# Side chains at the interface of a minibinder and a Bacteroides protein

We begin with a minibinder of 94 residues, built from three helices, for which the calculation finds no reliable position on its target. That target is a DUF4241 domain-containing protein from Bacteroides.

Here is the target: MQEGESFPFCWVKFDSDSGIDAQGHKIEIYIKKDSVSIDDMKSLFCDLFGAVVDELSIFSPSWWDFCIDTWNIQENTLCYDPQFLSKETASYLHILQESNIAKGYSGCCVCNDWDAYLSVALDCIMKGIAPYGNFIYNSKEQFFFYFHHTGSIGLYYENETPSIFALRKNDKYEVLSCSDVSRLSQIE

And here is the starting binder: GKFIKARDIYDPVLKEGFRLLRKLKREGRTGEEELEEMFDELYDLGADLFREAYKREFPEEPDDPDEDDLEAFMDFLMEYAREALYDDLEHLRR

Predicted starting complex, target first:
Amino acid sequence: MQEGESFPFCWVKFDSDSGIDAQGHKIEIYIKKDSVSIDDMKSLFCDLFGAVVDELSIFSPSWWDFCIDTWNIQENTLCYDPQFLSKETASYLHILQESNIAKGYSGCCVCNDWDAYLSVALDCIMKGIAPYGNFIYNSKEQFFFYFHHTGSIGLYYENETPSIFALRKNDKYEVLSCSDVSRLSQIE
Amino acid sequence: GKFIKARDIYDPVLKEGFRLLRKLKREGRTGEEELEEMFDELYDLGADLFREAYKREFPEEPDDPDEDDLEAFMDFLMEYAREALYDDLEHLRR
């Protein structure tokens, strides 16, 4: 993975206390299976976004702290030594190290090996080791999405673009629309 | 060396959080007050689990863990738990 550009969406605010505050629209995409695997999620990604994969980037508010088990209780601080991490976390951090992503980096990266990235990131998400802090976005079409531990995608978009239109026509996956939600005024 | 792993406290806290949140959603009680009560309960659960783990891993220590260290860990843990549970609240449920 490589460092990229700033997160470009002025219509979205990230708030650790109340989640995502977006002025656009939200849909959720579900795999029509009772038990969803990582391979199922990677197929979902390829089916929905493969045609625009070169337009996608990843934003993380904290790349190296994606996983909860980076906190070392004895030292009362963060620790990235694989000896003290789960295999899942260590595999995720290894991708960051091989990509020369600096510890403490907050921002965007361009991904050139989605299979490798998704394998380690989904493992952490599906096992509940990580929150949903890594977002995949398309700045040209102005949409972003994240993976949910239940085996689904949460997607936010501003306007109906070709990718969003194609997504809504897809019969392989279940697509649910939300009403427009601003959660900051209700949750605080 | 011996360590209390953050995940060993986080996993049960998060599991209980999902259980409580599903209950609140079924009852239509996802207001600000109800959610903060849930988070307070989860904080107390995590603190209790931390103290139990501390006593188990350091049985020769005469005192409970330093309250400032406990508080720092719980603040870190609850940041992750809040993100996960608010994301679940925002996700549509069938």

All the structures and binding effects we discuss are predicted by computation, and none is measured. Each design makes one or more swaps in the best binder so far, which we call the incumbent, and is judged against it. Swaps are always in the binder.

## Helix 1, helix 3 and the tail

Our first design, R7→S/F73→V, is disfavored by the calculation. It removes a long, positive side chain from helix 1 and an aromatic ring from helix 3. Neither version has a dependable pose, so we have no contacts to compare, and we cannot divide the blame between the swaps.

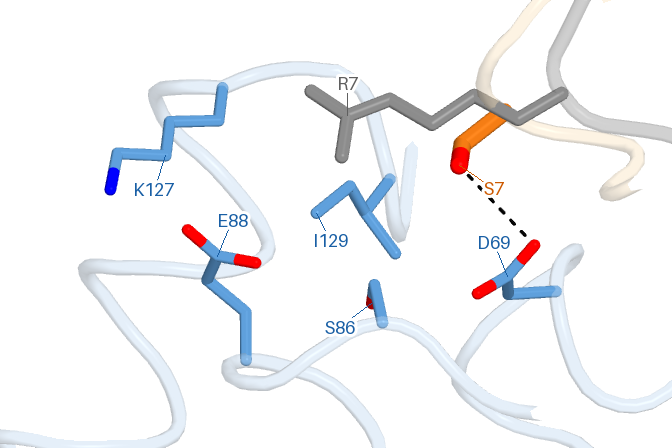
R7→S near target D69, S86, E88, K127 and I129, with the old side chain in gray, the new one in orange and target residues in blue. Here and below, any dashes link polar atoms that lie close in one sampled model; some don't hold up in repeat predictions, and the text doesn't count them.

Now take R7→E alone, which is also disfavored. This reverses a charge on helix 1. We might suspect a preference for a positive side chain here, but with the binder still unplaced we cannot name a partner for it.

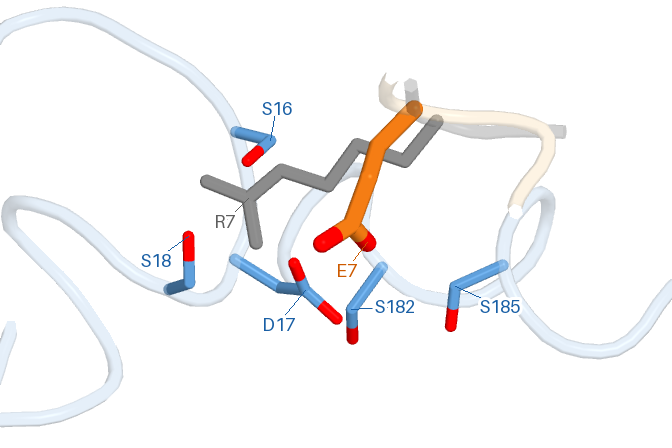
R7→E, with the old binder laid onto the new pose, near target S16, D17, S18, S182 and S185.

D88→R reverses a charge in the other direction, on helix 3, and the calculation disfavors it. A short acid becomes a long base, so size and charge change together. There is no trustworthy pose to tell us which matters.

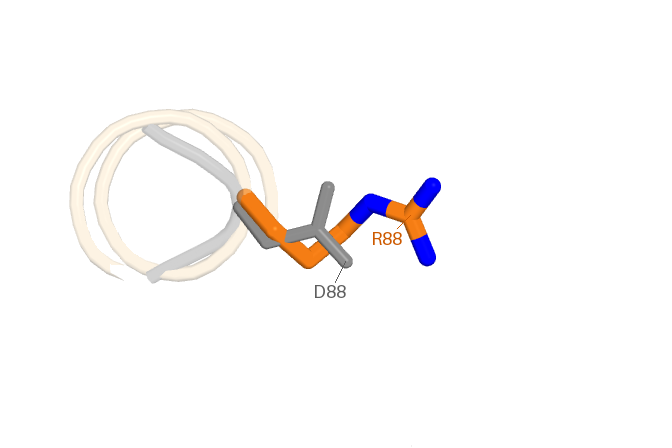
D88→R, with the old binder laid onto the new pose and no target residue near enough to draw.

The pair L89→D/R94→Y is disfavored as well. It puts an acid in place of a hydrophobic residue late in helix 3, and a ring in place of the arginine that ends the tail. The docking remains uncertain and offers no explanation.

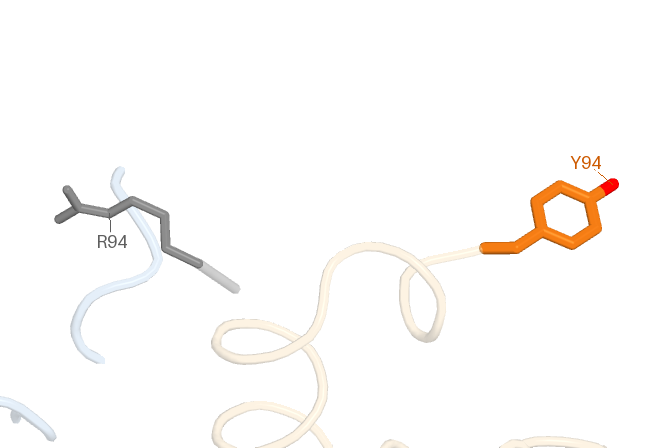
R94→Y, with the old binder overlaid on the new pose and no target residue within drawing range.

What about D88→L? The calculation disfavors it. Leucine is roughly the size of aspartate, but its side chain has no charge and makes no hydrogen bonds. Two quite different replacements have now lost to the acid, which hints that it is useful, although we cannot yet see how.

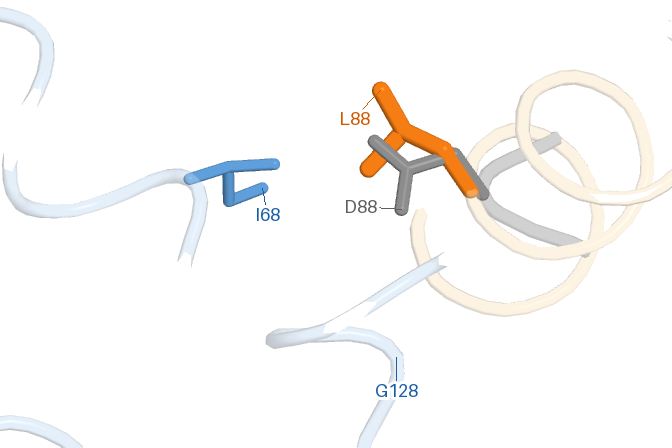
D88→L, with the old binder overlaid on the new pose, near target I68 and G128.

Y80→I, in the middle of helix 3, also comes out disfavored. A branched hydrocarbon replaces the ring and its hydroxyl, and again there are no reliable contacts to interpret. The starting design is still the incumbent.

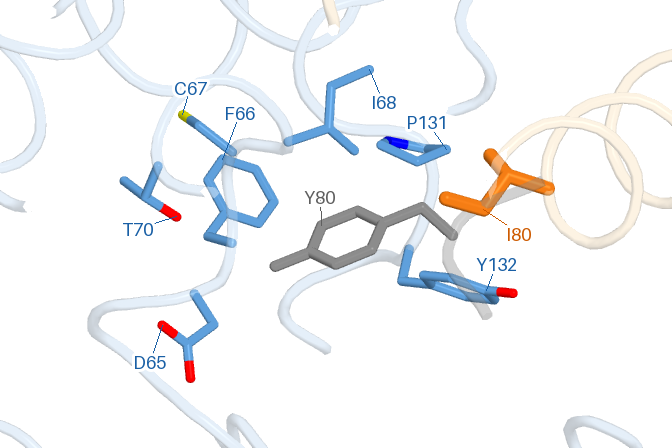
Y80→I among target D65, F66, C67, I68, P131 and Y132.

Next comes L89→V/R93→D, and the calculation favors it. The binder now takes a defined position on the target. Yet V89, on helix 3, makes no lasting contact, and D93, in the tail, only grazes target Y30 and L176. These contacts do not explain the gain, and neither swap can claim it alone. We carry both forward in the new incumbent.

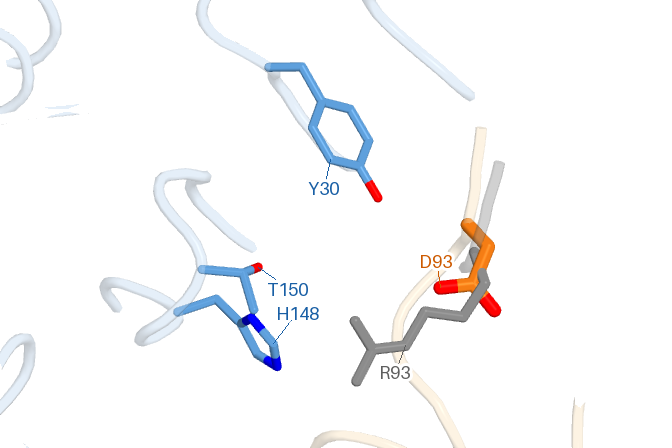
R93→D near target Y30, H148 and T150.

## The surfaces around target W71, I68 and H149

D69→L/F73→W, near the start of helix 3, is strongly disfavored. In the incumbent, binder D69 brushes target N76, while binder F73 rests against target W71 and I73. After the swaps, the binder can no longer be placed with confidence. Tryptophan may be too large for the space that phenylalanine fills, or the polar residue at 69 may be missed.

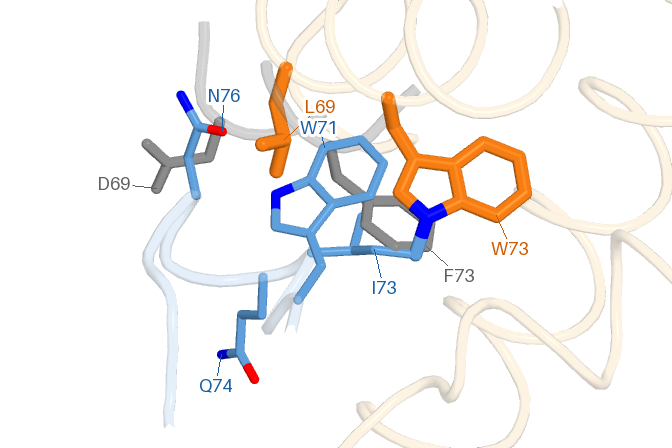
D69→L/F73→W beside target W71, I73, Q74 and N76.

With F18→R/Y80→K, we get a design that the calculation strongly favors. On helix 1, F18 lies against target H149; arginine keeps that contact and adds a hydrogen bond to it. On helix 3, lysine preserves the tyrosine's hydrogen bond to the backbone of target D65 and its packing with target I68 and P131, while giving up target C67 and Y132.

Both new side chains have a flexible carbon stem and a tip that donates hydrogen bonds, which plausibly suits these partly polar surfaces. Elsewhere, binder A6 meets target I68, binder E83 meets target P131, and binder R82 bonds to the backbone of target D17, though binder F3 leaves target F84. The credit belongs to the pair, and both join the incumbent.

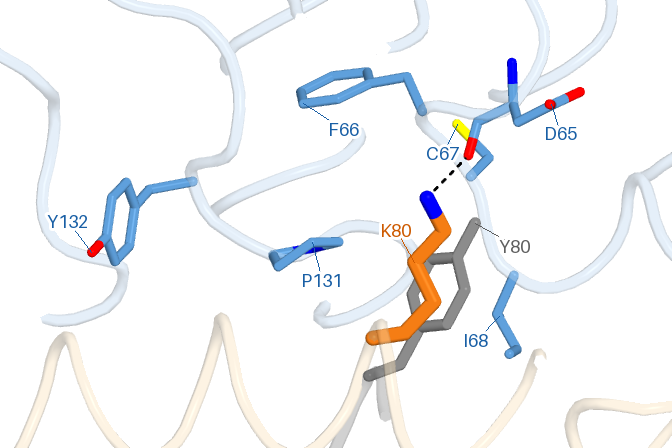
Y80→K among target D65, F66, C67, I68, P131 and Y132.

The calculation strongly disfavors the next design, Y10→F/H91→Q. Before the swaps, Y10 on helix 1 leans on target I68. H91, in the tail, hydrogen-bonds to target E28 and Y30 and packs against both, as well as target H148. Afterward there is no dependable pose. Glutamine may be unable to reproduce the histidine ring's combination of bonding and packing, but the hydroxyl lost from position 10 could matter too.

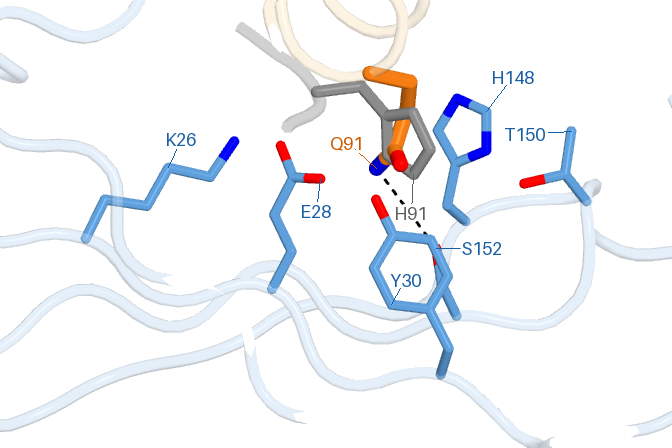
H91→Q near target K26, E28, Y30 and H148.

R18→N/A72→M is disfavored by a wide margin. Asparagine, much shorter than arginine, loses the hold on target H149. Methionine, on helix 3, keeps the alanine's contact with target W71 and also reaches target N76. Meanwhile binder D88 loses its hydrogen bond to target H149, and binder E90 lets go of target I20. Lost reach at position 18 is a reasonable reading, though this design does not isolate it.

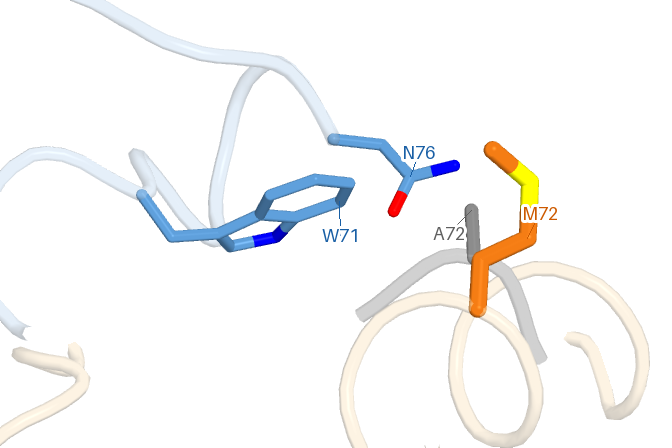
A72→M beside target W71 and N76.

Here is a single swap on helix 3, F76→Q, and it is heavily disfavored. The phenylalanine sits against target I68, W71 and L78, a hydrophobic cluster. Glutamine keeps only W71, to which it also makes a hydrogen bond. The losses spread: binder A6 leaves target I68, and binder R7 and D69 lose their hydrogen bonds to target K127 and N76, respectively. A new hydrogen bond is apparently poor compensation for uncovering a nonpolar patch.

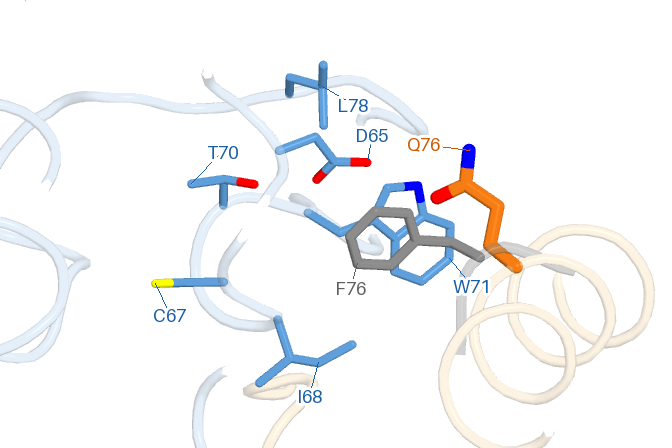
F76→Q among target D65, I68, W71 and L78.

## The end of helix 3 and the rings around target Y132

For D87→K, the calculation shows no real preference. The aspartate lies against target Y132, Y146 and H148. Lysine touches target Y132, F135 and Y146, and binder E90 stops packing against target I20. Its carbon stem may suit these rings, but it still brings a charge to a largely nonpolar surface. We keep the incumbent.

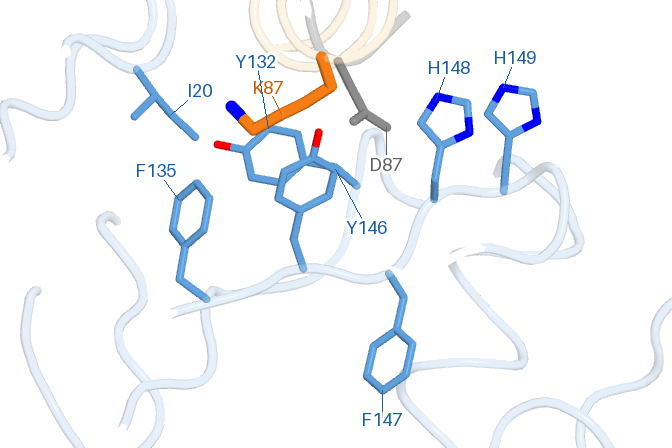
D87→K among target I20, Y132, F135, Y146 and H148.

At the same position, D87→I is favored. Isoleucine touches the same target rings as lysine does, Y132, F135 and Y146, so the partners alone cannot explain the difference. The likely advantage is that it covers them without burying a charge. It wins even though binder D88 loses its bond to target H149 and binder E90 loses its hold on target I20. I87 goes forward.

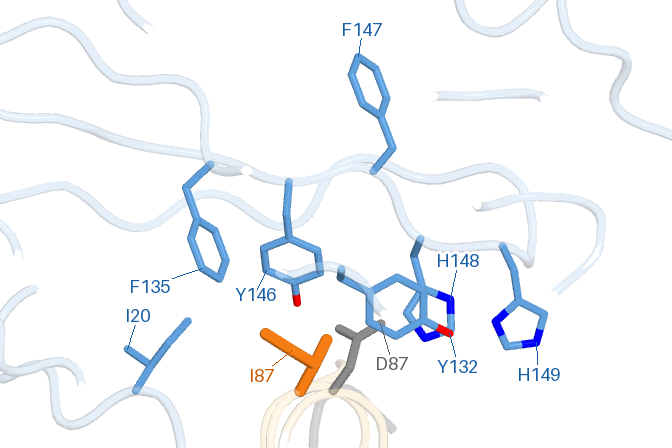
D87→I among target I20, Y132, F135, Y146 and H148.

One residue along, D88→Y is strongly disfavored by the calculation. The aspartate hydrogen-bonds to target H148, whereas tyrosine only skims target H148 and H149. Its neighbors do gain: binder Y86 bonds to the backbone of target D17, and binder E90 forms a salt bridge with target K26 and a hydrogen bond with target Y146. But the backbone of binder E90 loses its bond to target K26, binder L92 leaves that same residue, and binder H91 loses its bond to target E28.

Recall that arginine and leucine also lose at position 88, in the starting design. Together, these results suggest that the site prefers a short hydrogen-bond acceptor.

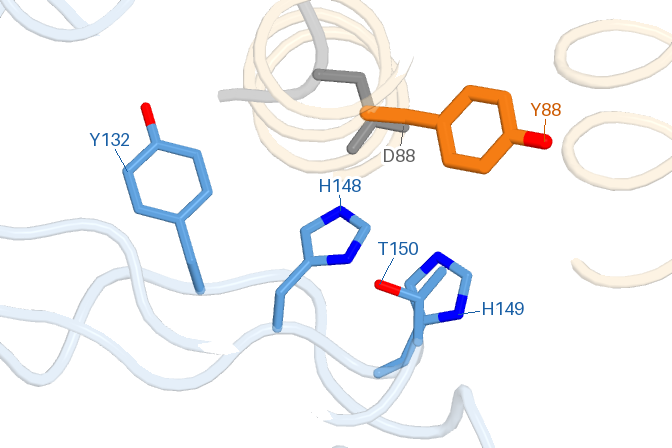
D88→Y near target Y132, H148, H149 and T150.

## Helices 1 and 2, and the edge near target K127

R7→E/E90→S is neither favored nor disfavored, so the incumbent stays. Binder R7 packs against target I68 and I129 and bonds to the backbone of target K127. Glutamate gives that up and sits close to the like charge of target D69. On helix 3, serine keeps the backbone bond to target K26 and adds a hydrogen bond to target Y156. Binder K80 also gains a salt bridge with target D65, and binder R94 meets target E174.

Since R7→E alone is disfavored in the starting design, a loss at 7 may be offset here by gains elsewhere. The backgrounds differ, however, so that remains an inference.

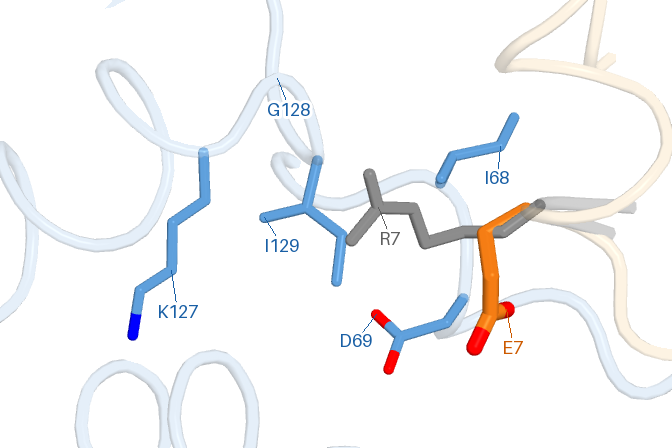
R7→E near target I68, D69, K127, G128 and I129.

A turn further along helix 1, D11→K is favored by the calculation. Aspartate hardly reaches target G128, while lysine hydrogen-bonds to the backbone of target K127. A backbone carbonyl needs a donor, which lysine can supply and a charged aspartate cannot. Binder R7 now leaves target K127 and I68 to lie against target D69, and the backbones of binder A6 and R7 both bond to that acid. Lysine seems to take over one job and free the arginine for another. K11 enters the incumbent.

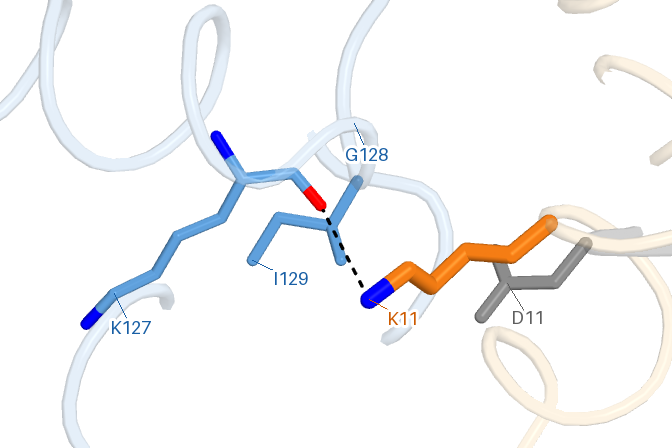
D11→K beside target K127, G128 and I129.

On helix 2, E32→Y leaves the calculation essentially indifferent. Neither the acid nor the ring keeps any sustained contact with the target, which is probably why so large a chemical change matters so little. We retain E32.

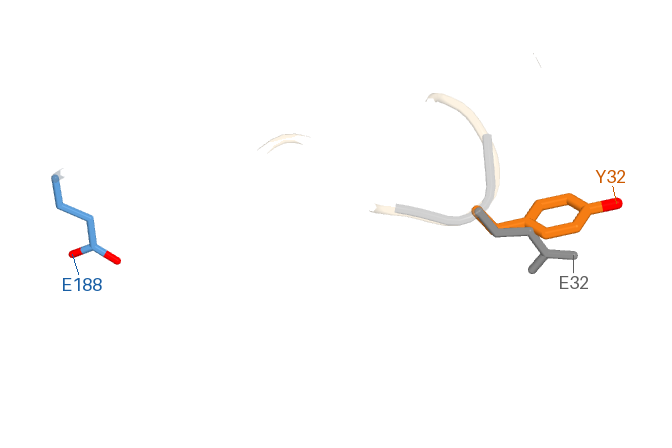
E32→Y with target E188.

## What this target wants from a binder

The best design overall carries D11→K/F18→R/Y80→K/D87→I/L89→V/R93→D. The calculation strongly favors it over the start and predicts its interface with confidence.

Its sequence is: GKFIKARDIYKPVLKEGRRLLRKLKREGRTGEEELEEMFDELYDLGADLFREAYKREFPEEPDDPDEDDLEAFMDFLMEKAREALYIDVEHLDR

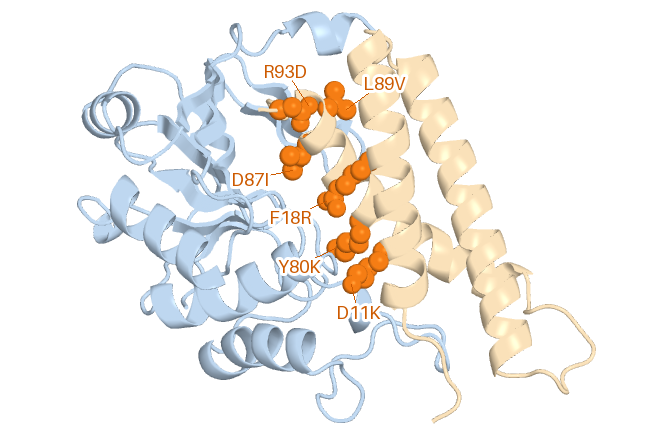
The whole final complex, with the target in pale blue, the binder in pale orange and side chains that differ from the start as orange spheres.

The predictions favor a binder whose third helix covers two nonpolar patches. At one, binder F76 supplies a hydrophobic ring for target I68, W71 and L78, with binder A72, F73 and L77 alongside. At the other, position 87 does best with an uncharged, hydrophobic side chain, isoleucine, against target I20, Y132, F135 and Y146.

Around those patches, the predictions favor long hydrogen-bond donors: binder K11 for the backbone of target K127, binder R18 for target Y132 and H149, and binder K80 for the backbone of target D65. The evidence for R18 and K80 comes from paired swaps. Binder R7 adds salt bridges to target D69 and E88. Toward the tail, the preferred residues are a short acid at 88, bonding to target Y132 and H148, and probably histidine at 91, bonding to target E28 and Y30.

The predictions argue against a polar replacement at 76, a charge at 87, and a bulky or hydrophobic substitute at 88. More tentatively, they argue against an acid at 7, a short side chain at 18, or a change of size at 73. Above all, judge a swap by the whole interface, because a new hydrogen bond can appear in a design that is predicted to bind much less well.